The target is the antitoxin SocA-like Panacea domain-containing protein from bacteria.

Target sequence: MARVNDVARYILERSGGHMSTMKLQKLAYYSQAWSLVWDEKPLFSSRIEAWANGPVTRDLYKAHRGQFNAEINMFPGDSGNLNSDEKETIDTVLGAYGHLSGQQLSDLSHSERPWREARTNVPEGAPSTNEVSPEVMQDFYSAMHSSGME

Starting minibinder sequence: MTPEEQAKKLGAEVKKILKNNDKDIDEVIKLLKDFKKNVKDKDLLSQTFFVLYALYFDAKDIFEELDDEDERAQKIKIAMELLLEIIEEFDKKQ

Co-folded model of the target and the binder:
């Protein structure tokens, strides 16, 4: 199981070394989501929270506090700690999602069950730290994957 | 000061709230008031909203660890209320 900062460094290394912090957070989220589907285990152990701008890991946020743009040197990790299966998962996610902006990824997550269920009874736009359930993520993205595999 | 320069300054100031002292908290409150008054760029607002939302949680964590009688608690509550006002106004513009 990887550390979320190791994942962030790998994402940045594969993406030219910089991106918006909102985009980085969403790519980390989708990497976790598809690890739960393809590898049937989490990519990282950090809790994911249902913020108004979509799923966020606070452990990763601690590395980029107050920054609009993420740079590799902000993240205390080592992509060398990732094994080949973990890297393959992230590479596949980058291929599928990496062309979208941070705002587009935020909007996509808002349309999907894992974020929406975590915001049950949360007023629109209101602050929330409710957990995005890994079980709901696995169920939702597995169903999506099975539909696309036909 | 341009909206972009204000957003960069706000980002740099978020770490000061973690120092949890009256002077730094007063500076953050002033910057939030100035930001609320001056922000105009919709694309900048989206990334700024993410930073402000995160700042709200940093402030909330500090507030919950302070005794009710701590003078800083009232100031941090003011900062949280300003952040919510900005968040609500931002959300209406989406």
């Amino acid at each position: 199981m990887a550390r979320v900062n190791d994942v962030a460094r790998y994402i940045l290394e594969r993406s030219g070394g910089h991106m918006s912090t909102m985009k980085l957070q969403k790519l980390a989220y989708y990497s976790q989501a598809w690890s739960l589907v393809w590898d049937e285990k989490p990519l990282f152990s950090s809790r994911i929270e249902a913020w108004a701008n979509g799923p966020v890991t606070r452990d990763l946020y601690k590395a980029h506090r107050g920054q609009f743009n993420a740079e590799i040197n902000m993240f205390p990790g080592d992509s060398g700690n990732l094994n080949s299966d973990e890297k393959e998962t992230i590479d596949t996610v980058l291929g599928a999602y990496g062309h979208l902006s941070g705002q587009q990824l935020s909007d996509l997550s808002h349309s999907e069950r894992p974020w929406r269920e975590a915001r049950t009874n949360v007023p629109e736009g209101a602050p929330s730290t409710n957990e995005v359930s890994p079980e709901v993520m696995q169920d939702f993205y597995s169903a999506m994957h099975s539909s696309g595999m036909e | 000061m341009t909206p972009e320069e204000q957003a960069k300054k706000l980002g740099a100031e978020v770490k000061k709230i973690l120092k949890n002292n009256d002077k730094d908290i007063d500076e953050v409150i002033k910057l939030l008031k100035d930001f609320k008054k001056n922000v105009k760029d919709k694309d900048l607002l989206s990334q700024t909203f993410f930073v402000l939302y995160a700042l709200y949680f940093d402030a909330k964590d500090i507030f919950e660890e302070l005794d009710d009688e701590d003078e800083r608690a009232q100031k941090i509550k003011i900062a949280m209320e300003l952040l919510l006002e900005i968040i609500e106004e931002f959300d209406k513009k989406q």

Nothing here is measured: the structures and the effects on binding are all computed predictions.

How would you characterise the predicted binding outcome of F50V?

Prediction: Impaired binding. This substitution trades an aromatic ring in the binder's third helix for a small branched side chain. Neither the starting design nor the mutant is placed reliably on the target, so contacts cannot explain the decline. The starting design remains the running best.

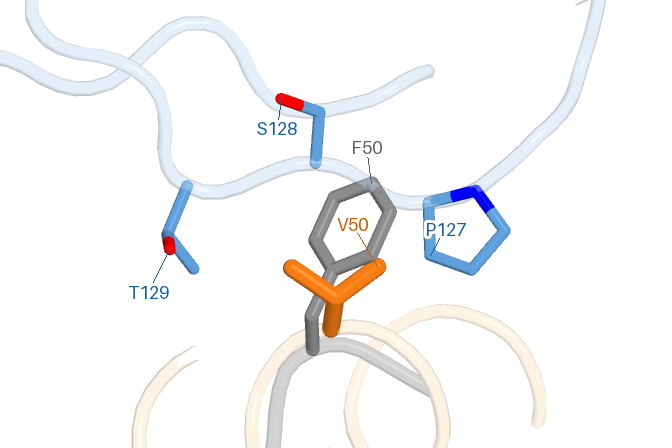
F50V near target P127, S128 and T129, with the old binder overlaid on the new pose, the old side chain gray, the new one orange and target residues blue. Each close-up shows one of several predicted models, with close polar atoms joined by dashes; a bond that most other predictions lack is treated as absent in the text.

Is the F49K, L52F, A54E mutant predicted to strengthen or weaken binding to the target?

Prediction: It is expected to weaken it. Helix 3 gains two charges and a ring at position 52, while losing the ring at 49. No dependable binding arrangement emerges, and the three effects cannot be separated.

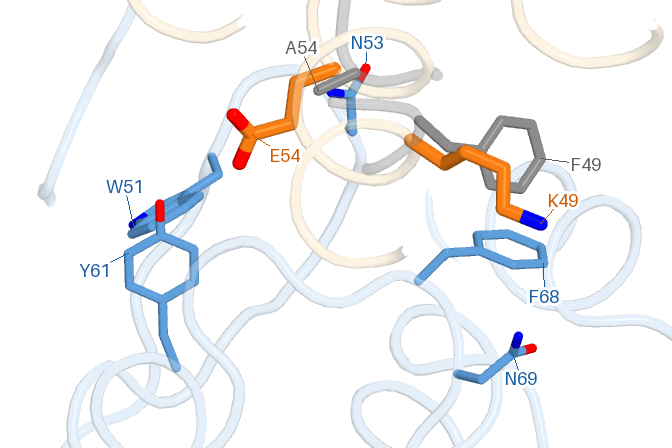
A54E and F49K near target W51, N53, Y61 and F68, with the old binder overlaid on the new pose.

Would the Q47F mutant be expected to bind more weakly than the running best, or more strongly?

Prediction: More weakly, most likely. A helix 3 amide capable of hydrogen bonding becomes a nonpolar ring. The complex stays too uncertain to show why this hurts.

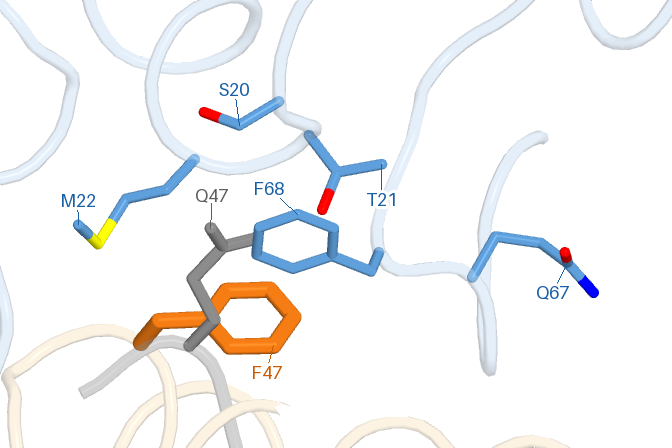
Q47F with target T21, M22 and F68.

What does F50S do to predicted binding?

Prediction: It weakens binding. Serine, like valine, fares worse than phenylalanine at this helix 3 position. That suggests a large side chain is useful here, although there are no trustworthy contacts to confirm it.

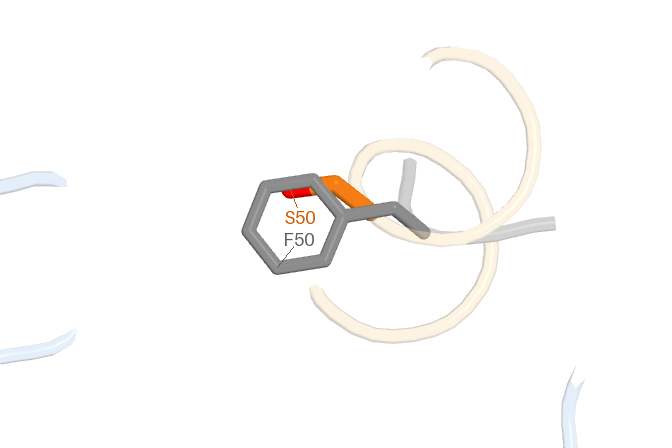
F50S, with the old binder overlaid on the new pose and no target residue near enough to draw.

What is the computed binding outcome of L44M, S46W and L84F together?

Prediction: Impaired binding. Helix 3 receives a flexible methionine and a bulky tryptophan, and helix 4 a phenylalanine. The added aromatic surface does not settle the binder on the target, and no single substitution can be blamed.

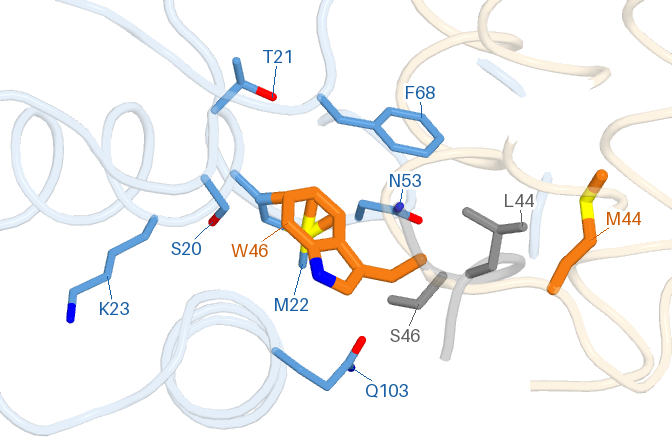
S46W and L44M with target M22, N53, F68 and Q103.

Is the F49I, Y56R, D61S mutant predicted to strengthen or weaken binding?

Prediction: It is expected to weaken it. Helix 3 loses two rings and an acid while gaining a positive charge. With the binder's placement still unresolved, the cause is unclear.

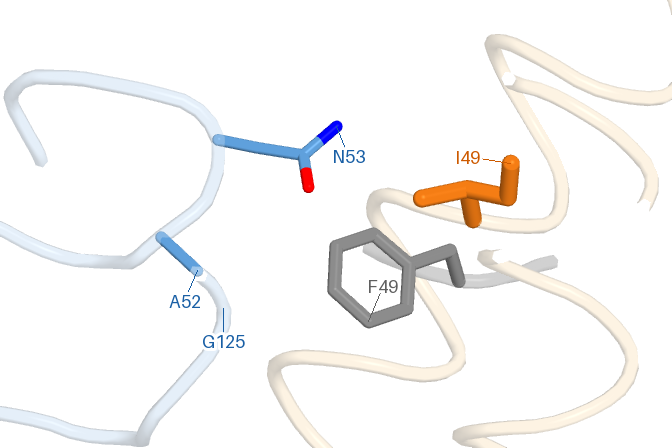
F49I with target A52, N53 and G125.

Would the V51I, A54E, I62D mutant be expected to bind more weakly than the running best, or more strongly?

Prediction: More strongly, most likely. The binder now takes up a well-defined position, with helix 3 against the target. Its I51 makes nonpolar contact with target F68. Its E54 lies against target W51 and Y61 and hydrogen bonds to target H64 and the G66 backbone, which an alanine side chain cannot do. Binder D62 has no consistent partner on the target.

A54E also appears in an earlier losing mutant, so its value may depend on its neighbours, and no substitution earns the credit alone. All three are carried forward.

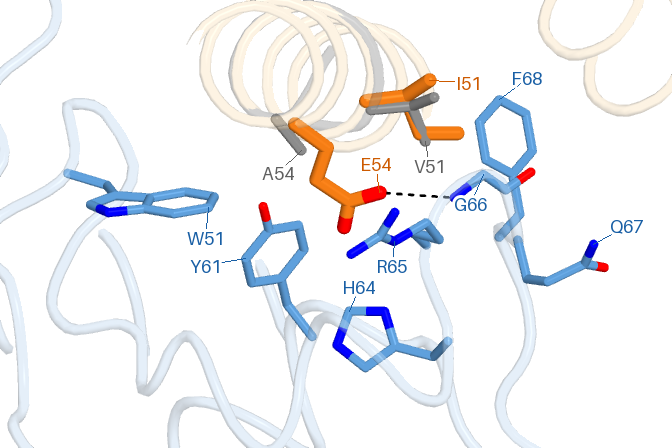
A54E and V51I with target W51, Y61, H64, G66 and F68.

What do E4Q, T48W and D58W do to predicted binding?

Prediction: They weaken it greatly. In the running best, E4 in helix 1 touches target F68 and hydrogen bonds to target N69, while binder T48 only grazes F68. Binder D58 forms a salt bridge with target R65 and a hydrogen bond with target Y61. The mutant has no reliable placement. Losing the salt bridge is a plausible cause, as is crowding from two tryptophans on helix 3.

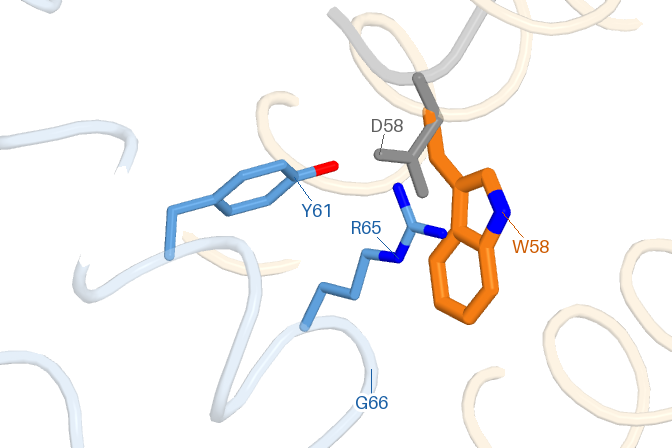
D58W with target Y61, R65 and G66.

How would you characterise the predicted outcome of F57D with D61H?

Prediction: Severely impaired binding. Before the change, F57 in helix 3 rests against target W51, S128 and T129, and binder D61 pairs with target R58. The mutant puts a charge where the ring was and removes the arginine's acidic partner. Either could explain why the complex becomes uncertain.

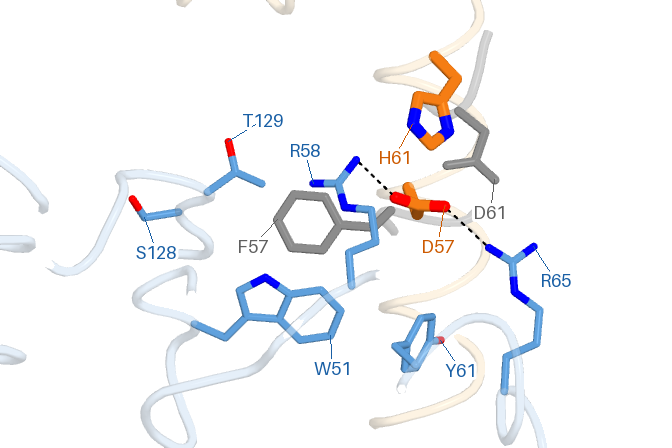
F57D and D61H with target W51, R58, S128 and T129.

Is the S46E mutant predicted to strengthen or weaken binding?

Prediction: It is expected to weaken it sharply. S46 in helix 3 sits against target M22 and hydrogen bonds to target Q103. This substitution alone unsettles the modelled complex, suggesting that glutamate is too long, or too costly to strip of water, beside the methionine.

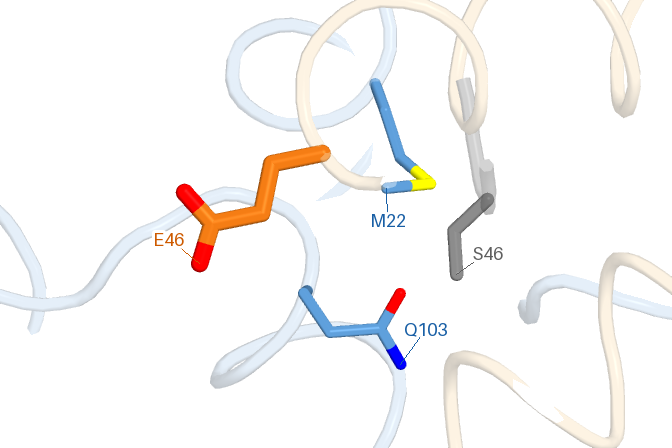
S46E with target M22 and Q103, the mutant overlaid on the earlier design's pose.

Would the F57L, L84E mutant be expected to bind more weakly than the running best, or more strongly?

Prediction: Much more weakly, most likely. The binder again loses its defined position. Leucine keeps position 57 nonpolar but lacks the flat ring that meets target W51, S128 and T129. L84 in helix 4 has no lasting target contact, though a charge there could disturb the binder's own packing. The two effects are not separated.

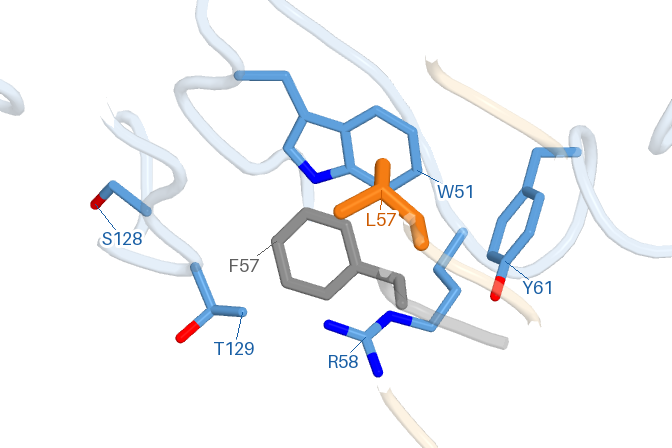
F57L with target W51, S128 and T129, the mutant overlaid on the earlier design's pose.

What do E4L, S46D and Q47K do to predicted binding?

Prediction: They weaken it greatly. In the running best, binder Q47 hydrogen bonds to target T21 and the F68 backbone while also lying against F68. Lysine may be unable to reproduce the amide's bonds. Meanwhile, aspartate at 46 brings a charge close to target M22, and leucine at 4 cannot hydrogen bond to target N69. Any of these could be why the binder no longer settles into place.

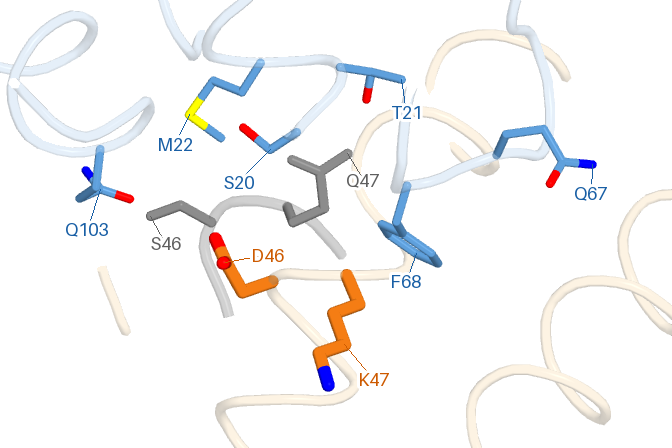
Q47K and S46D with target T21, M22, F68 and Q103.

What is the computed binding outcome of E4F with E54L?

Prediction: Severely impaired binding. Both binder glutamates become nonpolar, and the mutant cannot be placed with confidence. The new side chains cannot make the hydrogen bonds from position 4 to target N69, or from position 54 to target H64 and G66. Extra hydrophobic surface near the target's rings apparently does not compensate.

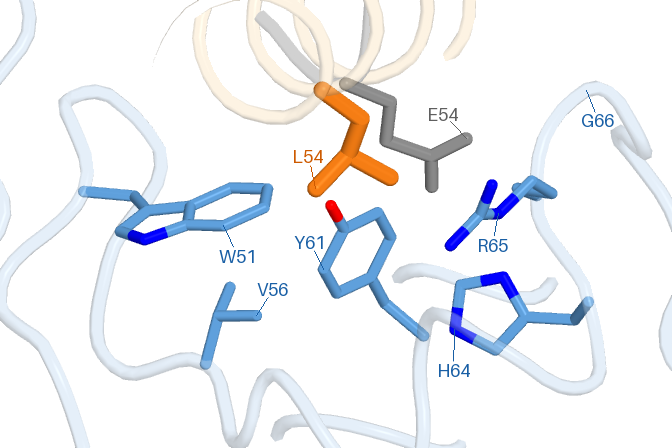
E54L with target W51, Y61, H64 and G66, the mutant overlaid on the earlier design's pose.

Is the D43Q mutant predicted to strengthen or weaken binding?

Prediction: It is expected to weaken it sharply. Binder D43 only brushes target S101 and Q103, so its contacts do not explain the loss of a defined complex. An aspartate near the start of a helix often stabilises it, and glutamine may not do that job for helix 3.

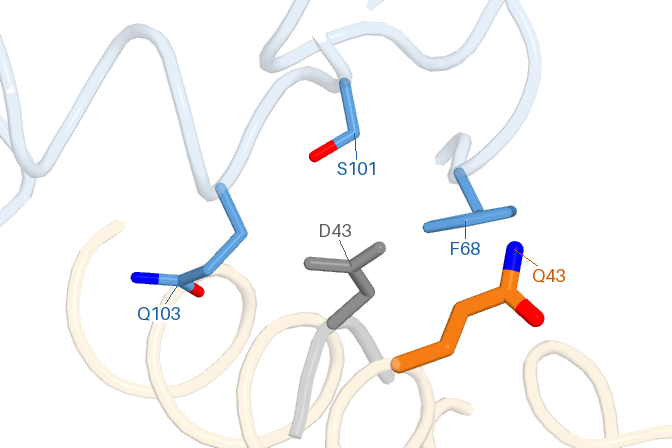
D43Q with target F68, S101 and Q103.

Would the K42P, F49K mutant be expected to bind more weakly than the running best, or more strongly?

Prediction: Much more strongly, most likely. Yet both positions touch the target less. Binder K42 rests against target Q103, which P42 only skims, and binder F49 lies against target A52 and N53, whereas K49 just reaches N53. The gains lie elsewhere, as binder S46 nestles against target Q103 and binder Y53 against target N53.

Proline may steady the start of helix 3, or removing the ring may let the helix sit better. F49K also appears in an earlier losing mutant, and neither substitution is tested alone. Both are carried forward.

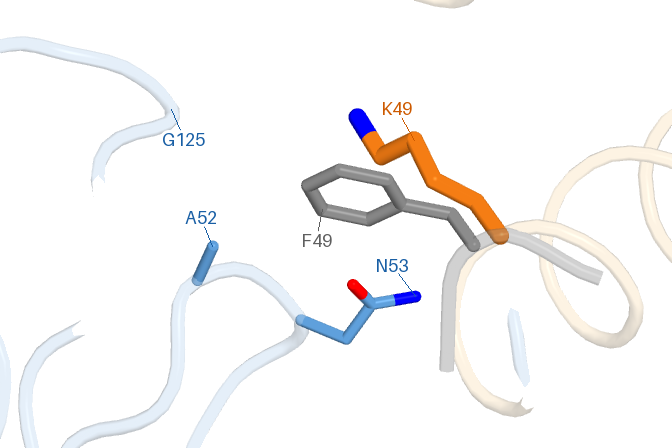
F49K with target A52, N53 and G125.

What does M80E do to predicted binding?

Prediction: It strengthens binding. M80 in the binder's fourth helix has no persistent target contact, whereas E80 lies against target P127. Binder L83 now also meets P127, and binder Y53 trades its contacts with target W51 and N53 for one with G125. A backbone hydrogen bond between binder S46 and target N53 is lost.

Glutamate may suit this spot because its carbon atoms can touch the proline while its charge stays in water. Closer contact with this target loop appears to outweigh the losses, and M80E is kept.

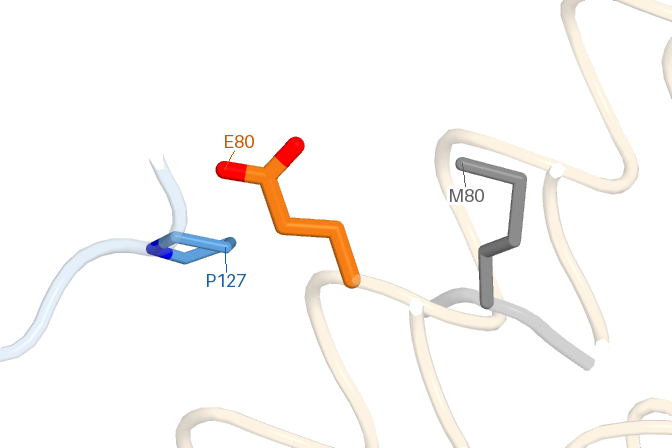
M80E with target P127.

The best design overall carries K42P, F49K, V51I, A54E, I62D and M80E. It is predicted to bind far better than the starting design, with a well-defined interface.

Final minibinder sequence: MTPEEQAKKLGAEVKKILKNNDKDIDEVIKLLKDFKKNVKDPDLLSQTKFILYELYFDAKDDFEELDDEDERAQKIKIAEELLLEIIEEFDKKQ

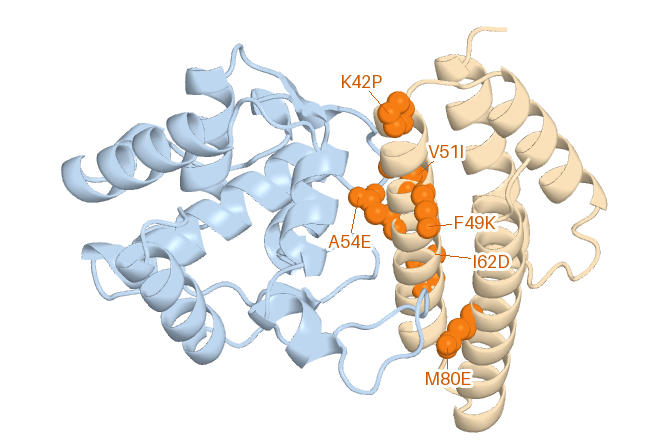
The whole final complex, with the target pale blue, the binder pale orange and the side chains that differ from the start as orange spheres.

What does this target want from a binder?

The predictions favour an interface carried by helix 3, with aromatic side chains at its centre. Binder F50 meets target T21, M22, W51, N53, V56 and H64, and binder F57 meets target W51, P127 and T129. On one flank, the binder's nonpolar I51 joins A7 and K8 against target F68. On the other, binder Y53, Y56, E80, L83 and L84 gather around target P127.

Around this core, the predictions favour specific polar side chains on the binder: aspartate at 43 for target S101, a small serine at 46 beside target Q103, glutamine at 47 for target T21 and the M22 backbone, and glutamate at 54 for target Y61 and the G66 backbone. Aspartates at 58 and 61 pair with target R65 and R58, respectively. Proline at 42 and lysine at 49 are favoured as a pair.

The predictions argue most directly against glutamate at 46, glutamine at 43, phenylalanine at 47, and valine or serine at 50. Removing the ring at 57 or the acids at 4, 54, 58 and 61 also looks risky, although those substitutions are only tested alongside others.